User: The site on this bacterial plasmid maintenance system killer protein mixes lysines, arginines and polar amides with exposed hydrophobic side chains. How does a 79-residue minibinder cover such a surface when burying polar groups costs them their water?

Target: MLVEFRSKKLEKCYREAKAASRAFGDVIGKKYIQRINIIKQTRNLDELQSLPGLRCHPLSGDRKGQYAVNLNGFYRLIFSLKDDVLEIVLIEEVSKHYGD

Starting binder: QLSPELRRILLLLFLIAQNELEHGESSSEVEAKFRRYAEKKVPDERDRRIVEYFIFPILRAVRAGESLAEFDRFLRSVQ

The predicted pose of the binder on its target:
């Protein structure tokens, strides 16, 4: 899928491992880049949701229309779709889990 | 003779195997997940057999610490 970023900071963190490490730490920064590489390699959202180990799922409530993939037990990558037909992924944030 | 679509799928499974093995999944657990994935998402019988053939090469490459680029180079060399 095509991937865009909500902010220049999020894009820089994907393009530069040092920026990801400064923003998220070494482990989460590496996983951030790895998850985006996986998303870019997928054909569509249905394929991404079917992949083992990512726990890609839609969000509800305040985040309705957004999706999460896990980074580890404490952090997740949040994204949305800019276009239903093209399924352009918009990277929104790295977010902490809160008891889920 | 890998089609671009099959190469895309094999590279995707390589990335997933890296994630799964890093998180402590066994090779047999990852193999089972990949066989189920192929059955659900690779409808063409010939293509499905090719994906299943590459499961162990993927796991070997990941365990050896190969990069995505090194594995892609391997796939492009297979005729």
């Amino acid at each position: 899928m095509l991937v865009e970023f909500r902010s220049k900071k999020l894009e820089k963190c994907y393009r530069e491992a040092k920026a990801a490490s400064r923003a998220f730490g070494d482990v989460i920064g590496k996983k951030y880049i790895q998850r985006i590489n996986i998303i870019k390699q997928t054909r569509n959202l249905d394929e991404l949701q079917s992949l083992p180990g990512l726990r890609c799922h839609p969000l509800s409530g305040d985040r309705k229309g957004q999706y999460a993939v896990n980074l580890n037990g404490f952090y997740r990558l949040i994204f949305s779709l800019k276009d239903d037909v093209l399924e352009i992924v918009l990277i929104e944030e790295v977010s902490k889990h809160y008891g889920d | 003779q890998l089609s671009p679509e099959l190469r895309r799928i094999l590279l995707l499974l390589f990335l997933i195997a890296q994630n799964e093995l890093e998180h402590g999944e066994s090779s047999s657990e990852v193999e089972a997940k990949f066989r189920r994935y192929a059955e659900k998402k690779v409808p063409d019988e010939r293509d499905r057999r090719i994906v299943e053939y590459f499961i162990f090469p993927i796991l070997r490459a990941v365990r050896a610490g190969e990069s995505l680029a090194e594995f892609d180079r391997f796939l492009r060399s297979v005729q």

Advisor: The starting binder, our first baseline, offers few clues because it has no reliable placement on the target. All structures and binding effects here are computed, so they are plausible estimates rather than measurements.

User: What does R8F do in the binder's first helix?

Advisor: It scores below the baseline. An aromatic ring replaces a positive charge, but neither version docks convincingly, so contacts cannot explain why.

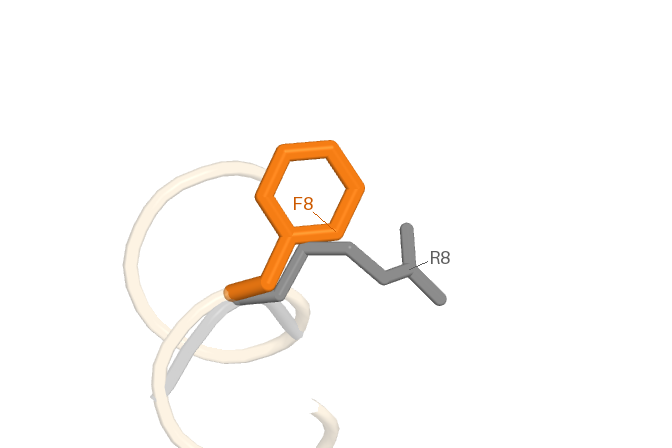
R8F, with the old binder overlaid on the new pose; old side chains are gray, new ones orange and target residues blue, though none is near enough to appear here. Only one of the repeated predictions is pictured each time, with dashes for its possible hydrogen bonds; the text goes by what most predictions agree on, which may be fewer bonds.

User: And R8Y+K41Y, spanning the first and second helices?

Advisor: The pair comes out behind in the prediction. Two basic side chains become tyrosines, and the binder's placement stays uncertain.

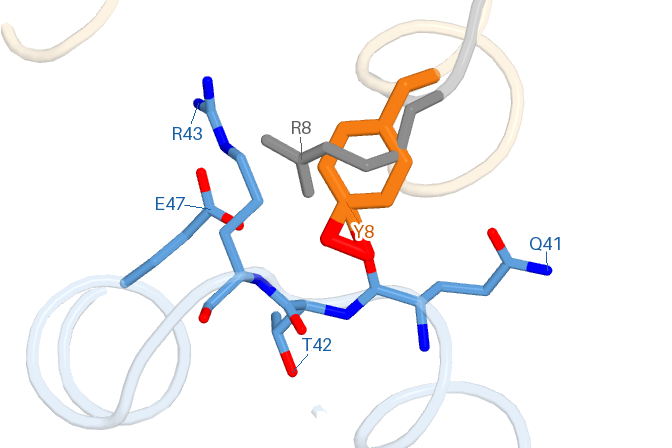
R8Y with target Gln41, Thr42, Arg43 and Glu47.

User: What about R8N+N19Y, both in the first helix?

Advisor: The calculation disfavors it. A short amide at position 8 and a ring at 19 still yield no dependable interface.

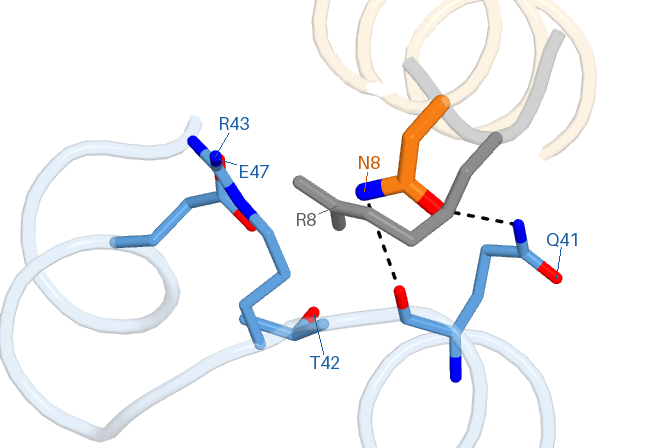
R8N with target Gln41, Thr42, Arg43 and Glu47.

User: How does R8S+N19H+E20Y+H23K fare?

Advisor: It scores below the starting binder, which remains the baseline. Rearranging charge and bulk along the first helix leaves the docking unresolved.

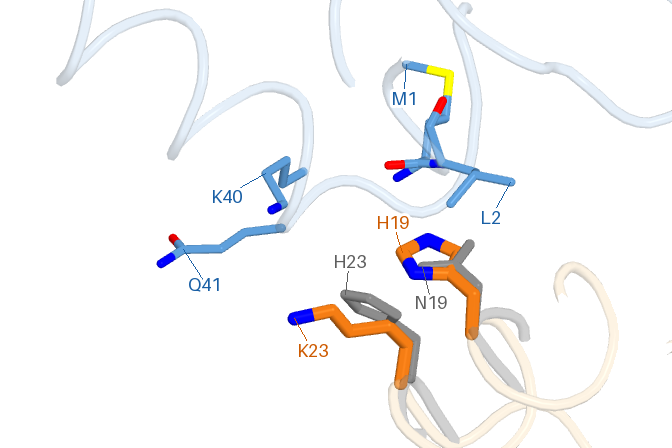
N19H and H23K with target Met1, Leu2, Lys40 and Gln41, the old binder overlaid on the new pose.

User: What about L11A+F34L?

Advisor: This design comes out ahead in the prediction and becomes the baseline. The binder now has a defined placement, with Ala11 in its first helix resting against target Gln41. Leu34, in its second helix, makes no consistent target contact. The small alanine may let the helix approach more closely, or Leu34 may adjust the binder's own packing, but neither swap is tested alone.

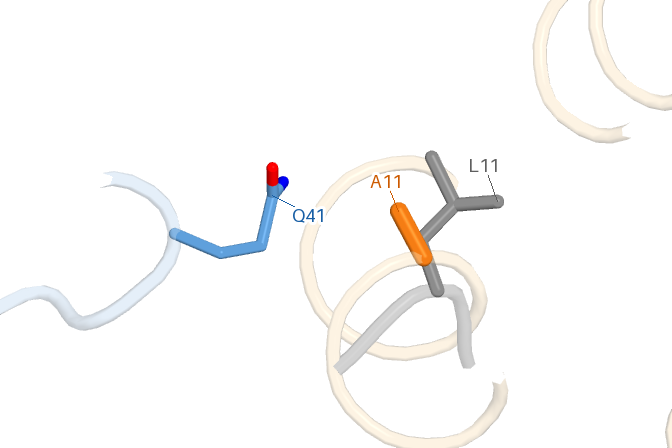
L11A with target Gln41.

User: And E5D, early in the first helix?

Advisor: It is expected to be a weaker binder. Binder Glu5 forms a salt bridge with target Arg43, whereas with Asp5 the whole placement becomes uncertain. Aspartate keeps the charge but is one carbon shorter, which suggests that reach matters.

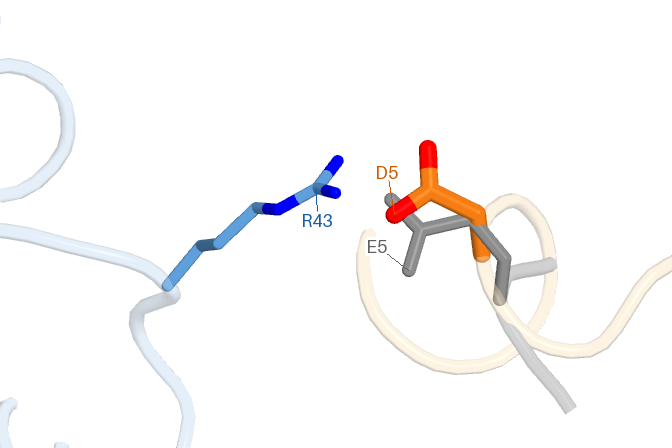
E5D with target Arg43.

User: What does I16L+N19D+E20F+H23R do further along that helix?

Advisor: It scores far above the baseline, and all four swaps carry forward. At binder position 16, isoleucine contacts target Ile38, Leu51 and Pro52, while leucine keeps only Leu51. Binder Asn19 hydrogen-bonds to target Arg35, whereas Asp19 forms salt bridges with both Lys31 and Arg35.

Binder Glu20 only grazes target Pro52 and Gly53, but Phe20 lies against the proline. Binder His23 brushes target Lys31, while Arg23 rests on Gly53 and hydrogen-bonds to its backbone, despite the nearby positive charge of Arg35. Elsewhere, binder Glu22 gains a salt bridge to target Lys31, and binder Leu12 loses contact with target Glu47.

Acids facing basic residues and a ring facing proline plausibly suit this surface, though the credit belongs to the group.

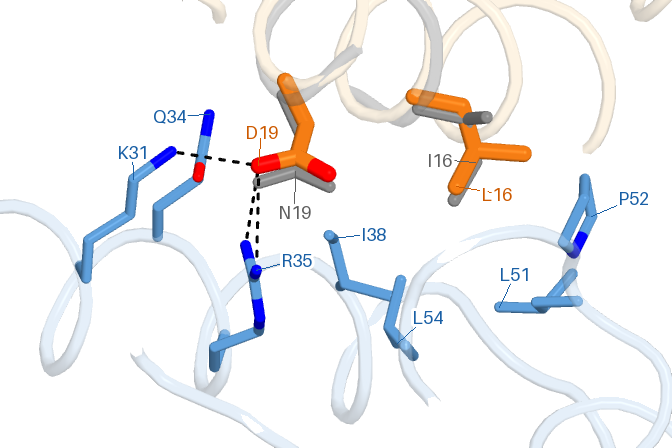
I16L and N19D with target Lys31, Gln34, Arg35, Ile38, Leu51, Pro52 and Leu54.

User: What happens with D19T?

Advisor: It is predicted to be damaging. Binder Thr19 hydrogen-bonds to target Gln34 in place of the salt bridges to Lys31 and Arg35. Binder Glu22 also loses its bridge to target Lys31, and binder Arg23 its packing against target Gly53. One neutral hydrogen bond seems a poor substitute for that network.

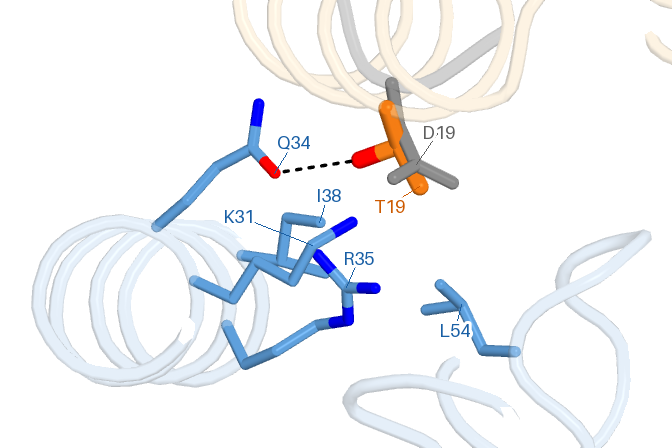
D19T with target Lys31, Gln34, Arg35, Ile38 and Leu54.

User: And L16D?

Advisor: It falls far behind in the prediction. Binder Leu16 sits against target Leu51, and with aspartate there is no longer a reliable docking. The likely cost is putting a charge against a hydrophobic patch.

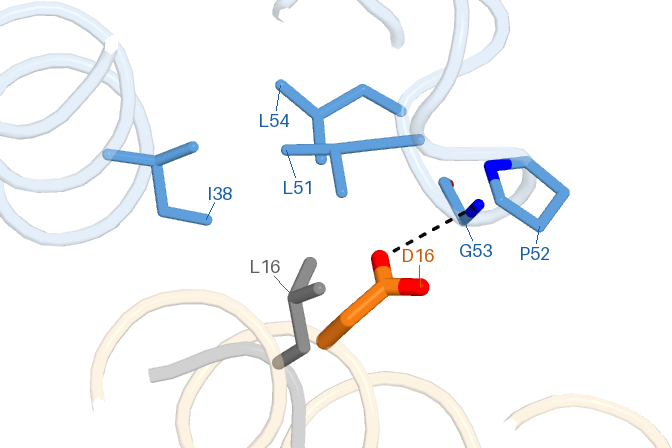
L16D with target Ile38, Leu51, Pro52, Gly53 and Leu54.

User: How about D19T+E31D?

Advisor: The design scores below the baseline. Binder position 31, in the second helix, has no lasting target contact with either acid. Thr19 again trades the salt bridges for a hydrogen bond to target Gln34, with the same losses at binder Glu22 and Arg23, so D19T is probably enough to explain the drop.

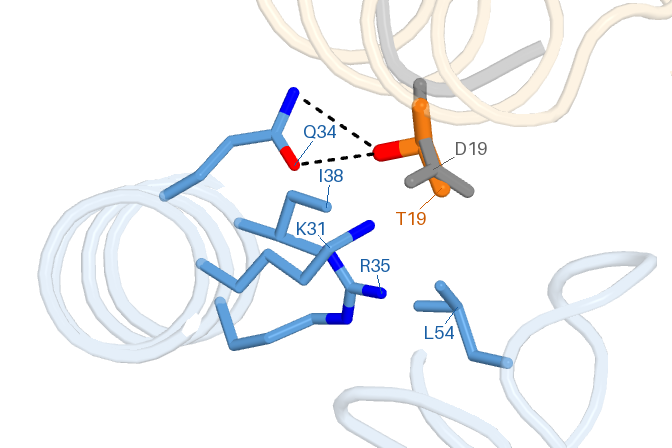
D19T in the double swap, with target Lys31, Gln34, Arg35, Ile38 and Leu54.

User: What does D19Y do?

Advisor: The calculation strongly disfavors it. Binder Tyr19 lies against target Arg35, Gly53 and Leu54 and hydrogen-bonds to the Gly53 backbone. Binder Leu68 gains contact with target Asn37, and binder Arg23 is no longer close to target Arg35. However, the salt bridges from binder positions 19 and 22 disappear, as does the contact of binder Leu12 with target Thr42. The added packing apparently cannot replace the charge pairing.

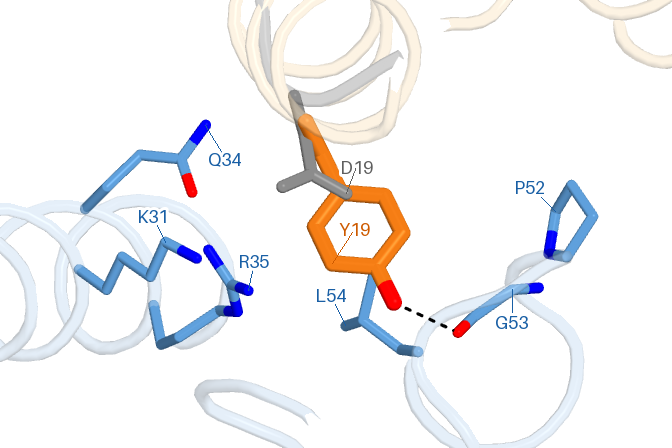
D19Y with target Lys31, Gln34, Arg35, Pro52, Gly53 and Leu54.

User: And R23L?

Advisor: Weaker binding is expected. Binder Leu23 only skims target Lys31, giving up arginine's packing and backbone hydrogen bond at target Gly53. Those contacts appear to outweigh any repulsion from target Arg35.

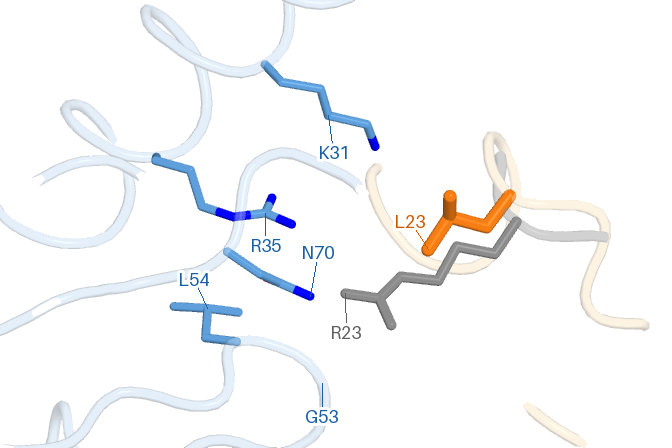
R23L with target Lys31, Arg35, Gly53, Leu54 and Asn70.

User: What about L12V+L16R+D19R+F20I, all in the first helix?

Advisor: It scores far below the baseline. Beforehand, binder Leu12 contacts target Gln41, Thr42 and Leu51, while binder Leu16 and Phe20 cover target Leu51 and Pro52, and Asp19 supplies its salt bridges. Afterward, the binder has no trustworthy placement. Arginines facing hydrophobic and positive patches are plausible culprits, but the four effects cannot be separated.

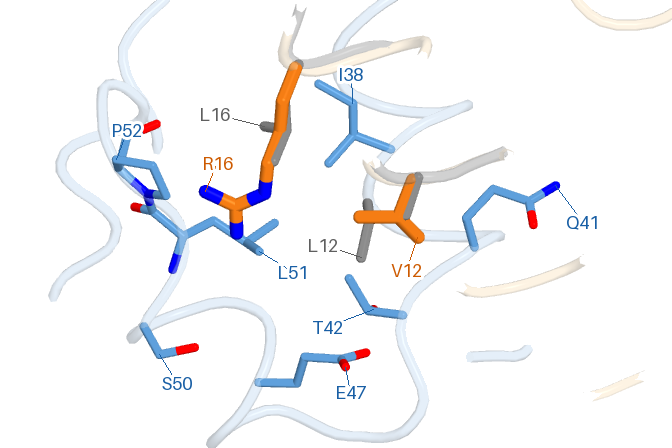
L16R and L12V overlaid on the earlier design's pose, with target Ile38, Gln41, Thr42, Glu47, Ser50, Leu51 and Pro52.

User: How does L12F fare alone?

Advisor: It is predicted to be very damaging. Leucine's fit against target Gln41, Thr42 and Leu51 gives way to uncertain docking. Phenylalanine is also hydrophobic, so its size or flat shape is the likely problem.

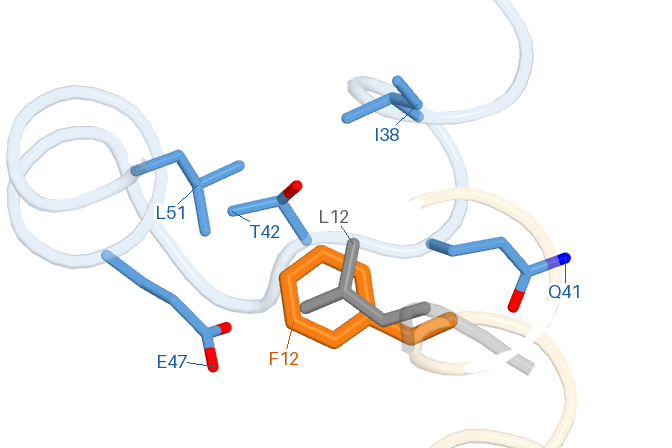
L12F with target Ile38, Gln41, Thr42, Glu47 and Leu51.

User: And E5M+R23H?

Advisor: This pair comes out far behind in the prediction. Binder Met5 has no stable contact to replace the salt bridge with target Arg43, and binder His23 merely brushes target Lys31 and Arg35 instead of holding Gly53. Binder Leu12 and Tyr37 lose contact with target Thr42 and Leu51, respectively, although binder Leu68 reaches target Asn37. Losing polar anchors at both ends of the helix may explain the large drop.

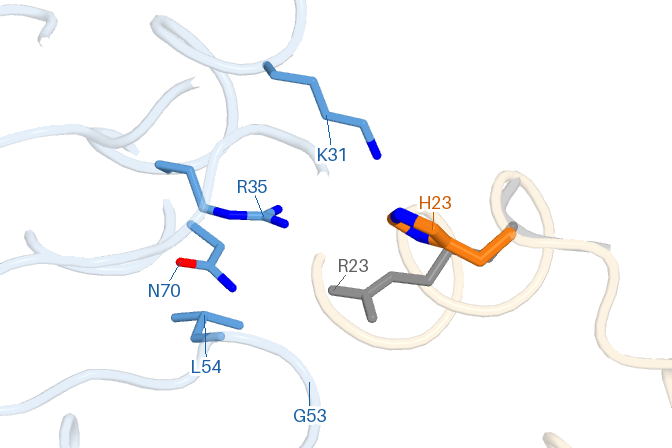
R23H with target Lys31, Arg35, Gly53, Leu54 and Asn70.

User: What does R8Y+A11H do?

Advisor: It is expected to be a much weaker binder. In the baseline, binder Arg8 hydrogen-bonds to the backbone of target Gln41, forms a salt bridge with Glu47, and lies against Gln41 and the like-charged Arg43. Binder Ala11 lightly touches target Gln41. With both swaps, the placement is unreliable, perhaps because arginine's polar contacts are gone, histidine crowds the interface, or both.

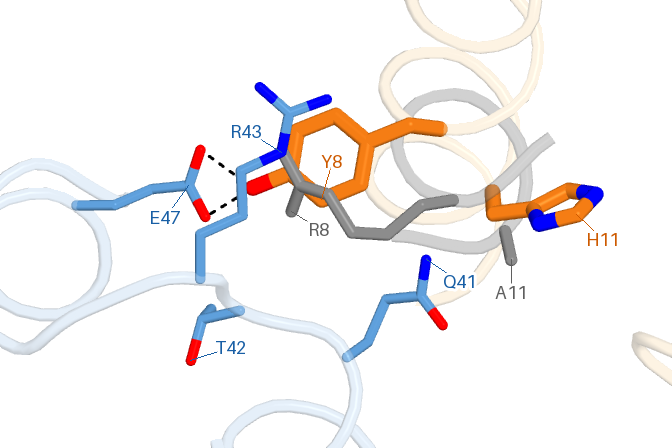
R8Y and A11H with target Gln41, Thr42, Arg43 and Glu47.

User: What about D72Q, in the fourth helix?

Advisor: The calculation favors it, and it joins the baseline. Binder Asp72 has no consistent target contact, while Gln72 just reaches target Gln41. Binder Leu68 gains contact with target Asn37, and binder Leu12 loses target Thr42. Both shifts also occur in disfavored designs, so the contacts do not clearly explain the gain.

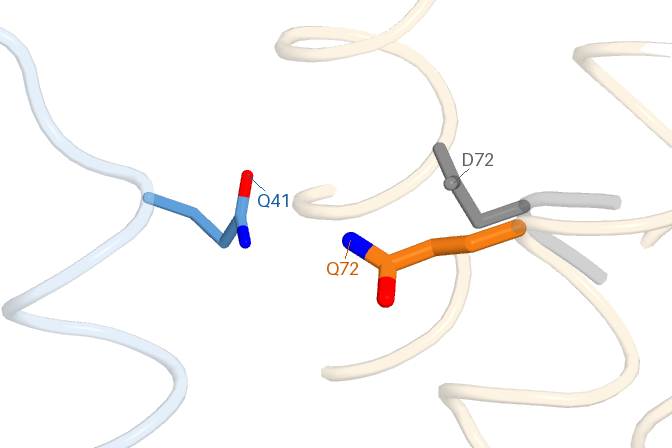
D72Q with target Gln41.

User: And E5W+L15Y+L16Y+F20W, in the first helix?

Advisor: It scores far below the baseline. The swaps replace the acid paired with target Arg43, the leucine against target Asn37 and Ile38, and the residues covering target Leu51 and Pro52. No dependable docking remains. Extra bulk and the lost salt bridge could both contribute.

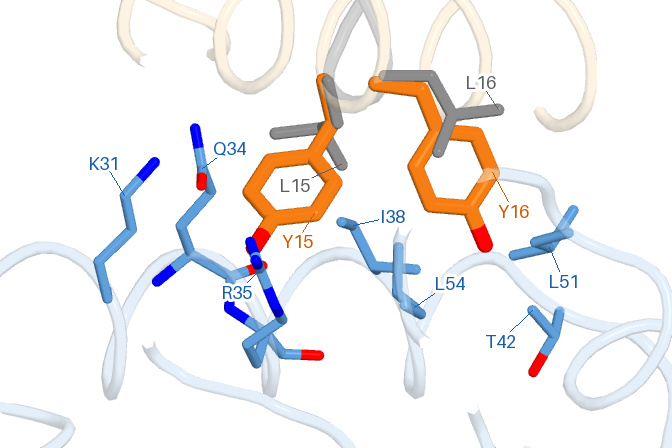
L16Y and L15Y overlaid on the earlier design's pose, with target Lys31, Gln34, Arg35, Ile38, Thr42, Leu51 and Leu54.

User: Which design is best overall?

Advisor: The one carrying L11A+I16L+N19D+E20F+H23R+F34L+D72Q. It scores far above the start and has a confidently predicted interface.

Final binder: QLSPELRRILALLFLLAQDFLERGESSSEVEAKLRRYAEKKVPDERDRRIVEYFIFPILRAVRAGESLAEFQRFLRSVQ

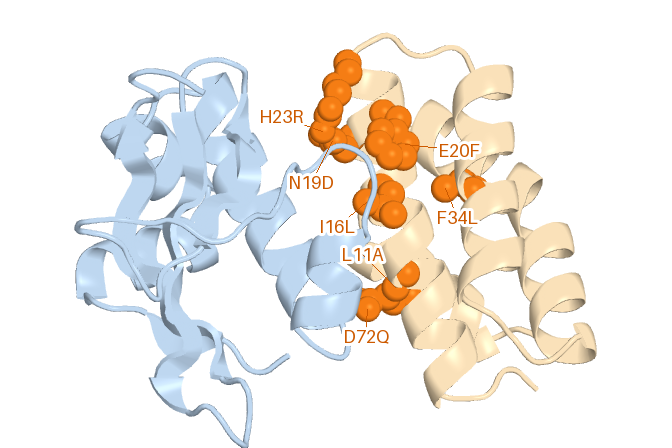
The final complex, with the target pale blue, the binder pale orange and side chains that differ from the start as orange spheres.

User: What does this target want from a binder?

Advisor: The predictions favor one main helix with a hydrophobic middle and charged ends. At one end, binder Glu5 and Arg8 pair with target Arg43 and Glu47, respectively. At the other, binder Asp19 bridges target Lys31 and Arg35, binder Glu22 bridges target Lys30 and Lys31, and binder Arg23 reaches the backbone of target Gly53.

Between them, the favored binder has a small Ala11 against target Gln41, leucines at 12, 15 and 16 across target Asn37, Ile38, Gln41 and Leu51, and Phe20 on target Pro52. Binder Gln18 and Tyr37 add hydrogen bonds to target Gln34 and Glu47, respectively. In the fourth helix, Leu68 meets target Asn37, and glutamine is preferred to aspartate at 72.

The calculation disfavors shortening binder Glu5, replacing the acid at 19, putting leucine at 23, placing phenylalanine at 12 or introducing charge at 16. Larger rings at 11, 15, 16 and 20 also look unfavorable, though that evidence comes only from combined swaps.